An asparagine sits on one helix of the target, a DUF2508 family protein from Cohnella, offering an amide that can both donate and accept hydrogen bonds beside a patch of leucines and methionines. All structures and outcomes described here were computed, not measured.

Target sequence: MHSLLAALIAKREQEIAEIEQMVERYERRRSLEEQAYRSMSAFRRMLSGKKPDHHLALEYIHYVKRPLEKARTLRLEVSNYQAMFSGSVPAEIPDHLDG

Starting 72-residue minibinder: MTVRERREALVAEAERSVEAAEAIGQDAIASRFRNYATVIRHVPDDGAETLDEVERNYRRYRRAFDRRFGAQ

Predicted structure:
């Protein structure tokens, strides 16, 4: 049982790390794009235009929000596997049992 | 009963436990039963000892659930 749980945890932790790296890369790219736009002259800004707000909102949803929701789900799975790994008897069923 | 048959029967029972927890609004408990189903599903066909360990762990948790919420 221990090696099986350890493998399931390791796989989820690797997926979480990949998601967080992907989000960080996107956020860094967005920051650089904003910085580049701000460093333009006023005339050059008028010519190049700004990415529309609805495009930026869609990018945020796809590259940040949804991936981080998946990472949150994976963390809950890891927490469950860790509780199973400890062999703890859940006589203390989680604090949120009242539903 | 083979390990494979035991594993599949236990997965089905764990999945019914997911439904039982969802029916009473206990989403955190349902998530735990779902993870039990995943662990059981990954026990190999020659893993009788591992299956015994996972089954004992699952049944302890299920009994605690039943005591807390009054067996269904």
């Amino acid at each position: 049982m221990h090696s099986l749980l350890a493998a399931l945890i390791a796989k989820r932790e690797q997926e979480i790390a990949e998601i967080e790296q992907m989000v960080e890369r996107y956020e860094r790219r967005r920051s650089l794009e904003e910085q580049a736009y701000r460093s333009m002259s006023a005339f050059r800004r008028m010519l190049s235009g700004k990415k529309p707000d609805h495009h930026l909102a869609l990018e945020y949803i796809h590259y940040v929000k949804r991936p981080l929701e998946k990472a949150r789900t994976l963390r809950l799975e890891v927490s469950n596997y860790q509780a199973m790994f400890s062999g703890s008897v859940p006589a203390e069923i989680p604090d949120h049992l009242d539903g | 009963m083979t390990v494979r048959e035991r594993r599949e029967a236990l997965v089905a029972e764990a999945e019914r436990s997911v439904e039982a927890a969802e029916a009473i609004g206990q989403d955190a408990i349902a998530s735990r039963f779902r993870n039990y189903a995943t662990v059981i599903r990954h026990v190999p066909d020659d893993g009788a000892e591992t299956l015994d360990e996972v089954e004992r762990n699952y049944r302890r948790y299920r009994r605690a659930f039943d005591r807390r919420f009054g067996a269904q």

The binder's second helix lay across that asparagine, Asn80, and the neighbouring hydrophobic patch, while its third helix reached the target's Met1, Met84 and Ile93. Each design was built on the best one so far, called the template. All changes were to the binder.

With Gln26Trp + Tyr61Thr + Ala64Ile, predicted affinity fell sharply. Loop residue Gln26 and third-helix Tyr61 had only grazed the target's C-terminal tail, where Ala64 rested against the target's Ile93. No reliable binding arrangement emerged, so there were no new contacts to show which change did the damage.

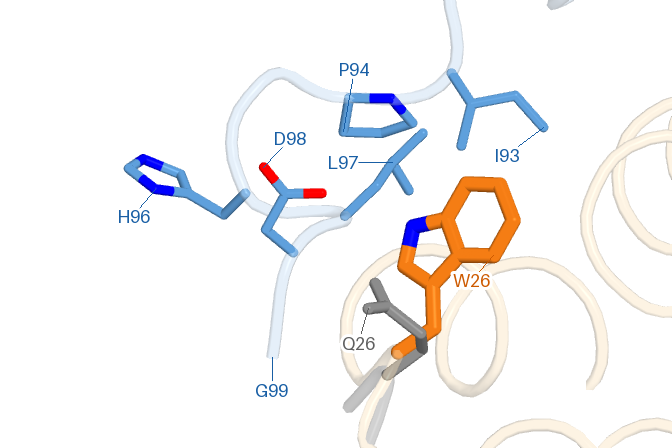
Gln26Trp overlaid on the earlier pose, with the old side chain gray, the new one orange, and target residues including Leu97, Asp98 and Gly99 blue. Only one of the repeated predictions is pictured each time, with dashes for its possible hydrogen bonds; only those that persist from model to model count as bonds in the text.

The design Glu53Lys + Ala64Gly was predicted to bind far more weakly than the template. On the third helix, Glu53 had touched the target's Met1 and hydrogen-bonded to its backbone. Reversing that charge, or loosening the helix with glycine, may explain why the binder could not be placed with confidence.

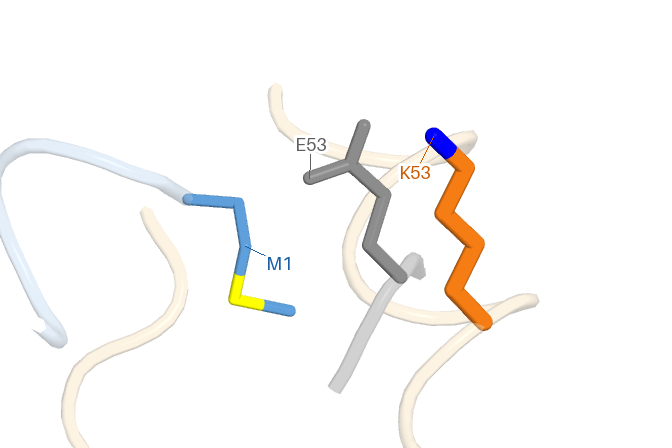
Glu53Lys beside the target's Met1.

Against Tyr36Leu + Thr50Ser, the template was expected to remain much the better binder. Second-helix Tyr36 had lain against the target's Met84, whereas third-helix Thr50 scarcely reached its Met1 and Leu4. The new complex was uncertain. Aromatic rings pair well with methionine, making the lost ring a plausible cause, though it was not tested alone.

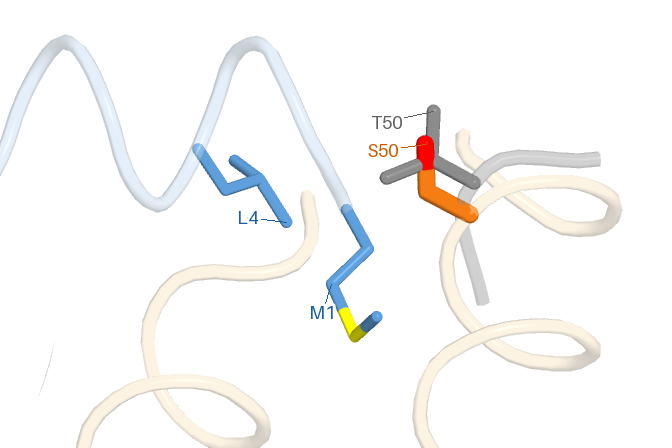
Thr50Ser near the target's Met1 and Leu4.

Under Ile29Glu + Tyr36Leu + Val43Ile, modelled binding was far worse, again without a dependable pose. Glutamate put a charge where second-helix Ile29 had met the target's Ile93 and Leu97, while loop residue Val43 had been peripheral. The recurrence of Tyr36Leu strengthened the suspicion that the ring mattered.

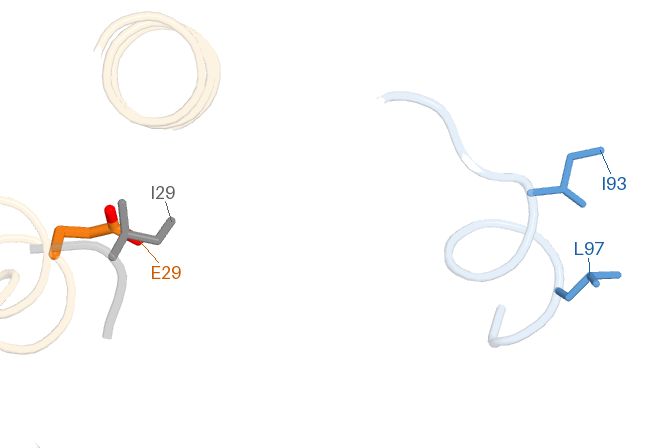
Ile29Glu with the target's Ile93 and Leu97.

With Ile29Asp + Asn35Ser + His42Leu, all on the second helix, predicted affinity rose, and this design became the template. The binder shifted, and Asp29 made no lasting contact. Asn35 had leaned on the target's Glu77, Asn80 and Tyr81; the smaller serine kept the latter two and hydrogen-bonded to Asn80. Leu42 met the target's Leu4 and Leu8 as histidine had, but with a fully nonpolar surface.

Elsewhere, the binder's Ser31 gained contact with target Leu76 and a backbone hydrogen bond to Asn80, and binder Thr50 reached target Met1, although binder Val39 let go of target Leu4 and Met84. A better polar fit and better hydrophobic matching could both have helped.

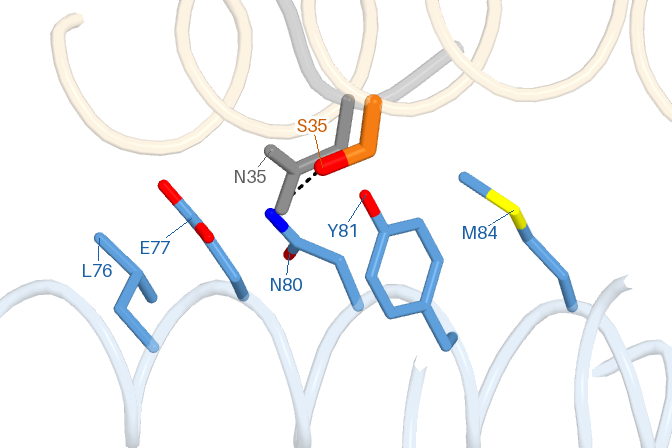
Asn35Ser among the target's Glu77, Asn80 and Tyr81.

The design Ala28Leu + Val39Leu was predicted to bind more strongly than the template and replaced it. On the second helix, Ala28 had lacked a steady partner, but leucine reached the target's Leu76. Val39 had touched the target's Leu5 and Tyr81, whereas Leu39 nestled against its Leu4, Leu5 and Leu8. Binder Ser35 also gained a backbone hydrogen bond to target Tyr81. Longer nonpolar side chains probably filled spare room, though their contributions could not be separated.

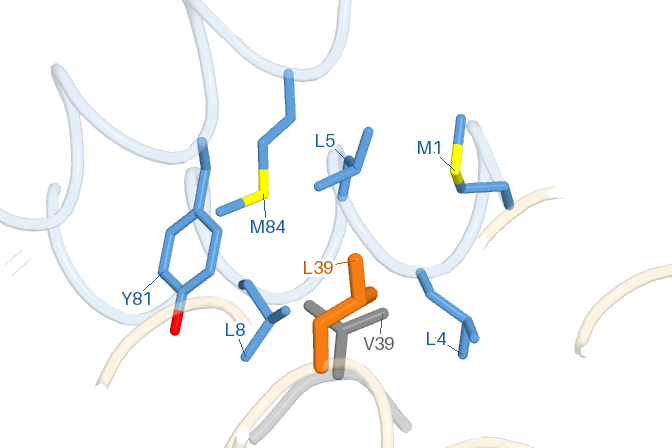
Val39Leu facing the target's Leu4, Leu5, Leu8 and Tyr81.

Against Leu39Gly + Arg60Lys, the template was expected to be the stronger binder by far. Gly39 hardly reached the target's leucine cluster, and the binder shifted, losing hydrogen bonds to target Tyr81 and Met1 while gaining contacts elsewhere. Third-helix Lys60 preserved arginine's bond to the backbone of target Gly87, so removing the leucine side chain was the likelier cause.

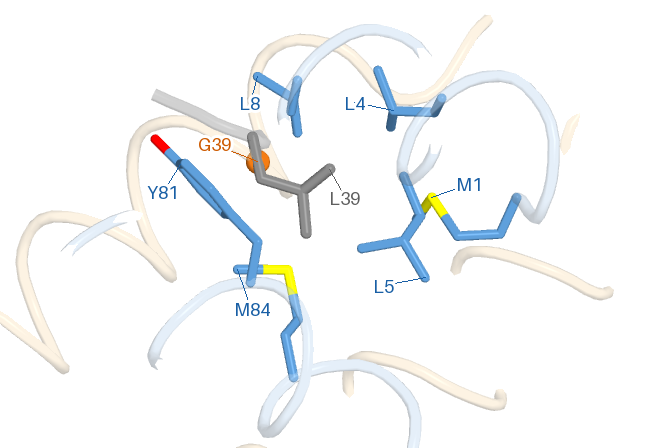
Leu39Gly opposite the target's Leu4, Leu5 and Leu8.

Under Val54Leu + Ala64Lys + Arg68Phe, all on the third helix, computed binding was much worse. Position 54 still touched the target's Met1. Lys64 traded contact with target Val89 for a salt bridge to Asp98, and position 68 moved from target Pro90 to His96. The shifted binder lost hydrogen bonds to target Tyr81 and Met1, suggesting that new contacts on the tail could not repay disruption of the main site.

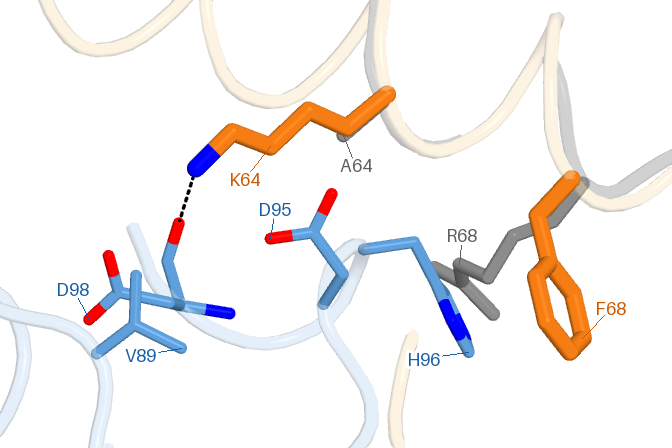
Ala64Lys + Arg68Phe near the target's Val89, His96 and Asp98, with the old binder overlaid on the new pose.

With Glu53Asn + Val54Ile + Arg60Thr, predicted affinity was about level, and the template was kept. Asn53 and Ile54 still lay against the target's Met1, but the hydrogen bonds from positions 53 and 60 to the backbone of target Met1 and Gly87 disappeared. Those bonds apparently added little, perhaps because water could replace them, although compensation by Ile54 remained possible.

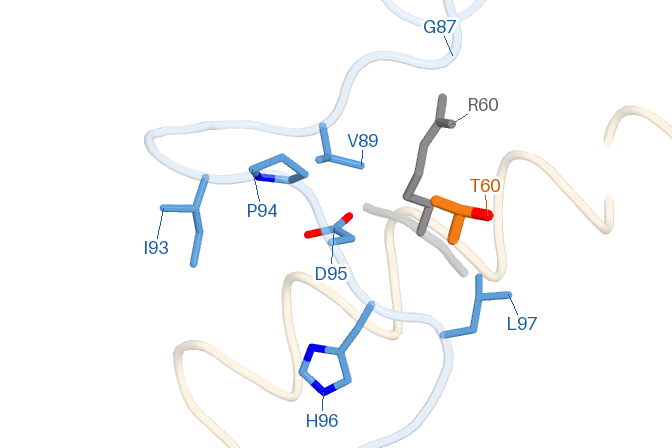
Arg60Thr near the target's Gly87 and Val89.

The design Leu28Tyr + Ser31Asn + Glu53Gln was predicted to bind more weakly than the template. Positions 28 and 31 both lost the target's Leu76, and Asn31 retained a hydrogen bond to target Asn80 but not the one from its own backbone. Since Gln53 kept glutamate's contacts, the bulkier second-helix residues were the more probable problem.

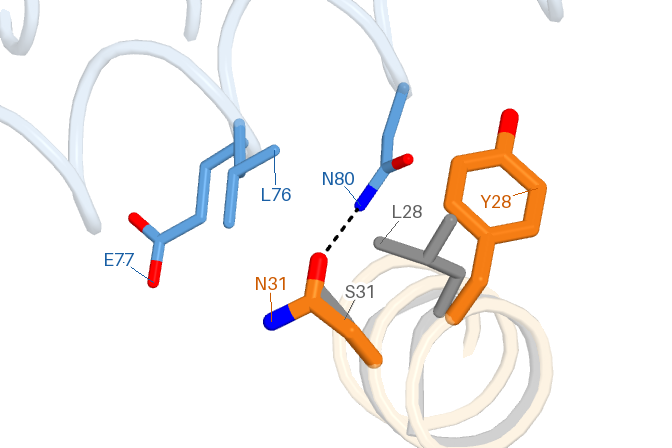
Ser31Asn + Leu28Tyr beside the target's Leu76, Glu77 and Asn80.

With Leu42Ile + Arg67Asn in place, the template was expected to be roughly matched, and it stayed. Ile42 covered the target's Leu4 and Leu8 as leucine had, suggesting that either aliphatic shape suited that patch. Third-helix Arg67 had merely brushed target Glu92, so asparagine, with no steady partner, gave up little.

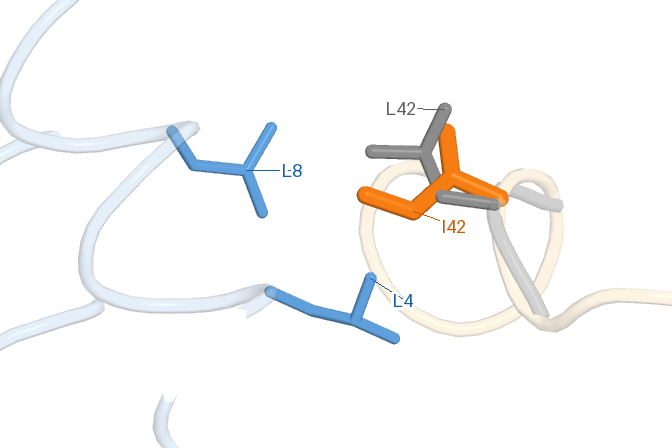
Leu42Ile against the target's Leu4 and Leu8.

Under Tyr61Ile + Ala64Gly, modelled binding was worse. In the template, Tyr61 rested on the target's Val89 and Pro90, and Ala64 also met that valine. Both replacements lost this packing, and the hydrogen bonds from binder Glu53 and Asn57 to the target's backbone went too. Losing the broad ring, adding a flexible glycine, or both may have unsettled the third helix.

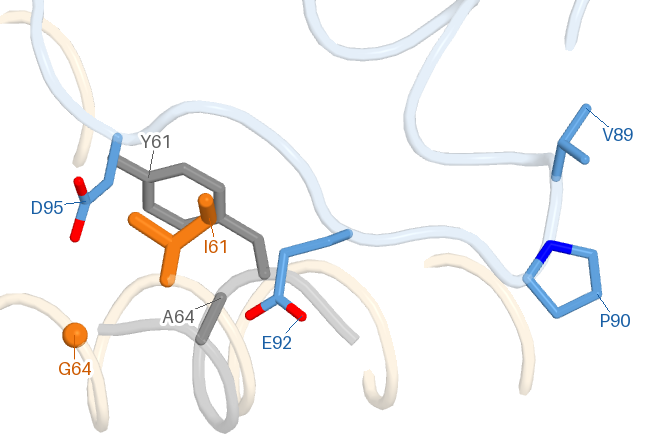
Tyr61Ile + Ala64Gly near the target's Val89, Pro90 and Asp95.

With Leu28Gln + Ser31Asn + Asn57Gln, predicted affinity dropped. Polar Gln28 left the target's Leu76, and Asn31 only skimmed its Asn80. Third-helix Gln57 kept the hydrogen bond to the backbone of target Met84, and packing around that methionine increased, but bonds to target Tyr81 and Gly87 vanished. A weakened hold on the target's Leu76 and Asn80 again seemed costly.

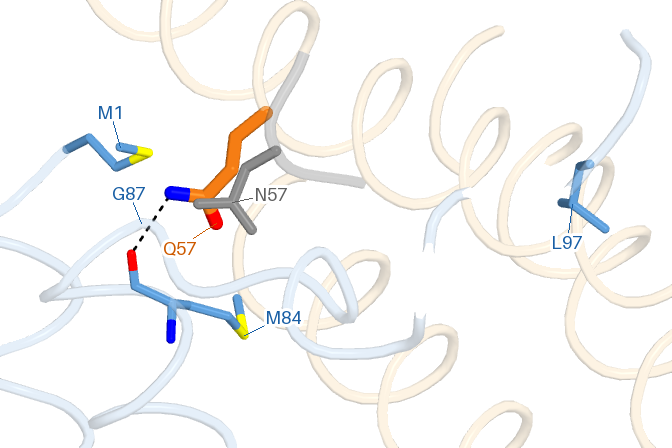
Asn57Gln among the target's Met1, Met84 and Gly87.

The design Ser35Leu + Arg68Gly was predicted to bind far more weakly than the template and gave no trustworthy pose. Ser35 had fitted closely against the target's Asn80 and Tyr81, while Arg68 had touched its Pro90 at the rim. Leucine is larger than serine and has no hydroxyl, so crowding and a lost hydrogen bond were plausible causes, though glycine may have contributed.

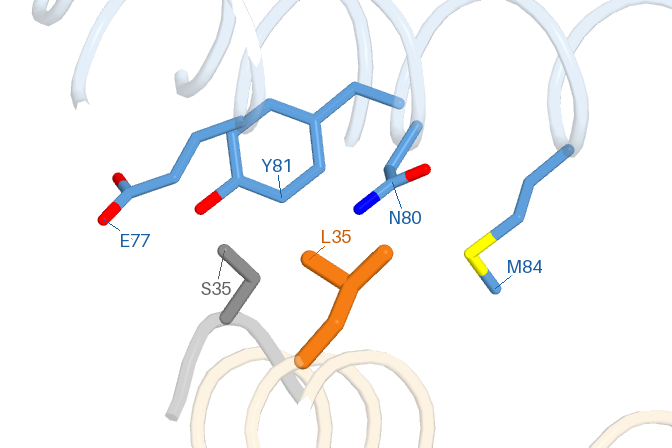
Ser35Leu with the target's Glu77, Asn80, Tyr81 and Met84.

Against Ser31Ile + Leu39Met, the template was expected to stay far ahead as a binder. Met39 retained the target's leucine cluster and added its Met84. Ile31 still touched target Leu76, but both it and binder Ser35 lost their hydrogen bonds to Asn80, and binder Glu53 lost its bond to target Met1. Extra hydrophobic contact apparently could not replace the polar network.

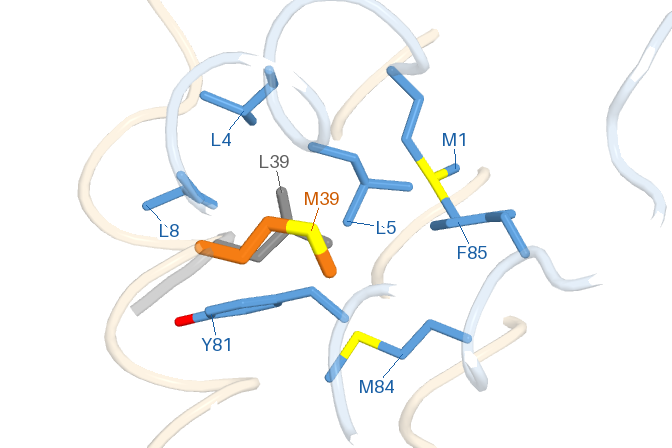
Leu39Met among the target's Leu4, Leu5, Leu8 and Met84.

Under Ala64Asp + Arg68Glu, computed binding was essentially unaffected, and the template was retained. The acidic residues gave up contact with the target's Val89 and Pro90, and binder Tyr61 also lost that proline. These outer contacts therefore seemed dispensable.

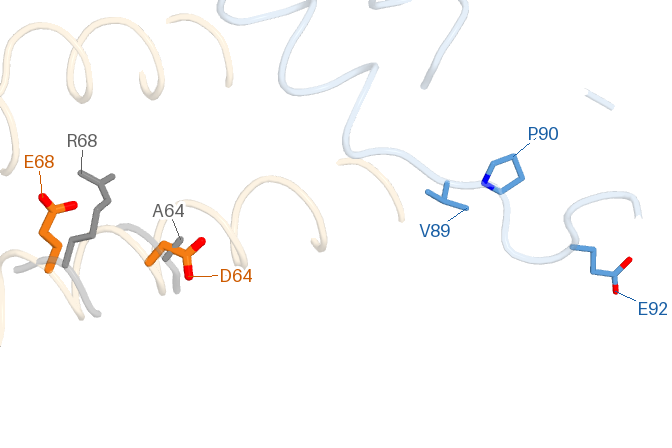
Ala64Asp + Arg68Glu near the target's Val89, Pro90 and Glu92.

The best design overall carried Ala28Leu + Ile29Asp + Asn35Ser + Val39Leu + His42Leu. It was predicted to bind far better than the starting binder, with a confidently modelled interface.

Final sequence: MTVRERREALVAEAERSVEAAEAIGQDLDASRFRSYATLIRLVPDDGAETLDEVERNYRRYRRAFDRRFGAQ

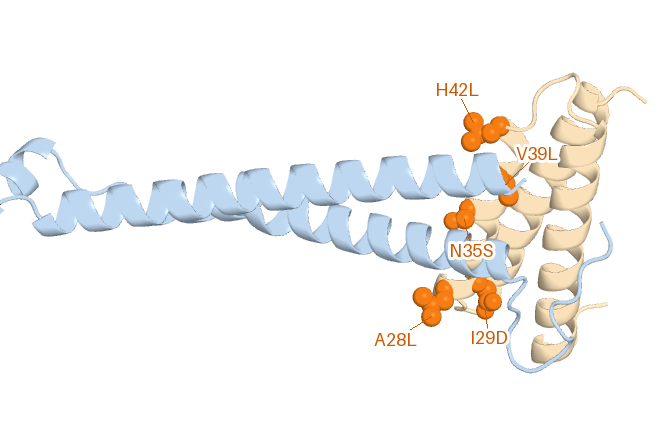
The whole final complex, with the target pale blue, the binder pale orange, and side chains that differ from the start as orange spheres.

The predictions favored a second helix with small polar residues at the centre and hydrophobic ones around them. Binder Ser31 and Ser35, joined by Arg32, hydrogen-bonded to the target's Asn80. On one side, binder Leu28 covered target Leu76; on the other, Leu39 and either leucine or isoleucine at 42 met the target's N-terminal leucines. Keeping binder Tyr36 against target Met84, and binder Tyr61 against target Val89, also appeared helpful, though no change was tested alone.

The third helix was more accommodating at positions 53, 54, 60, 64, 67 and 68, in designs that preserved packing on the target's Met1 and left the main site undisturbed. The predictions disfavored designs with larger side chains at 31 or 35, tyrosine or glutamine at 28, no side chain at 39, or new contacts on the target's tail that came with a shift of the whole binder.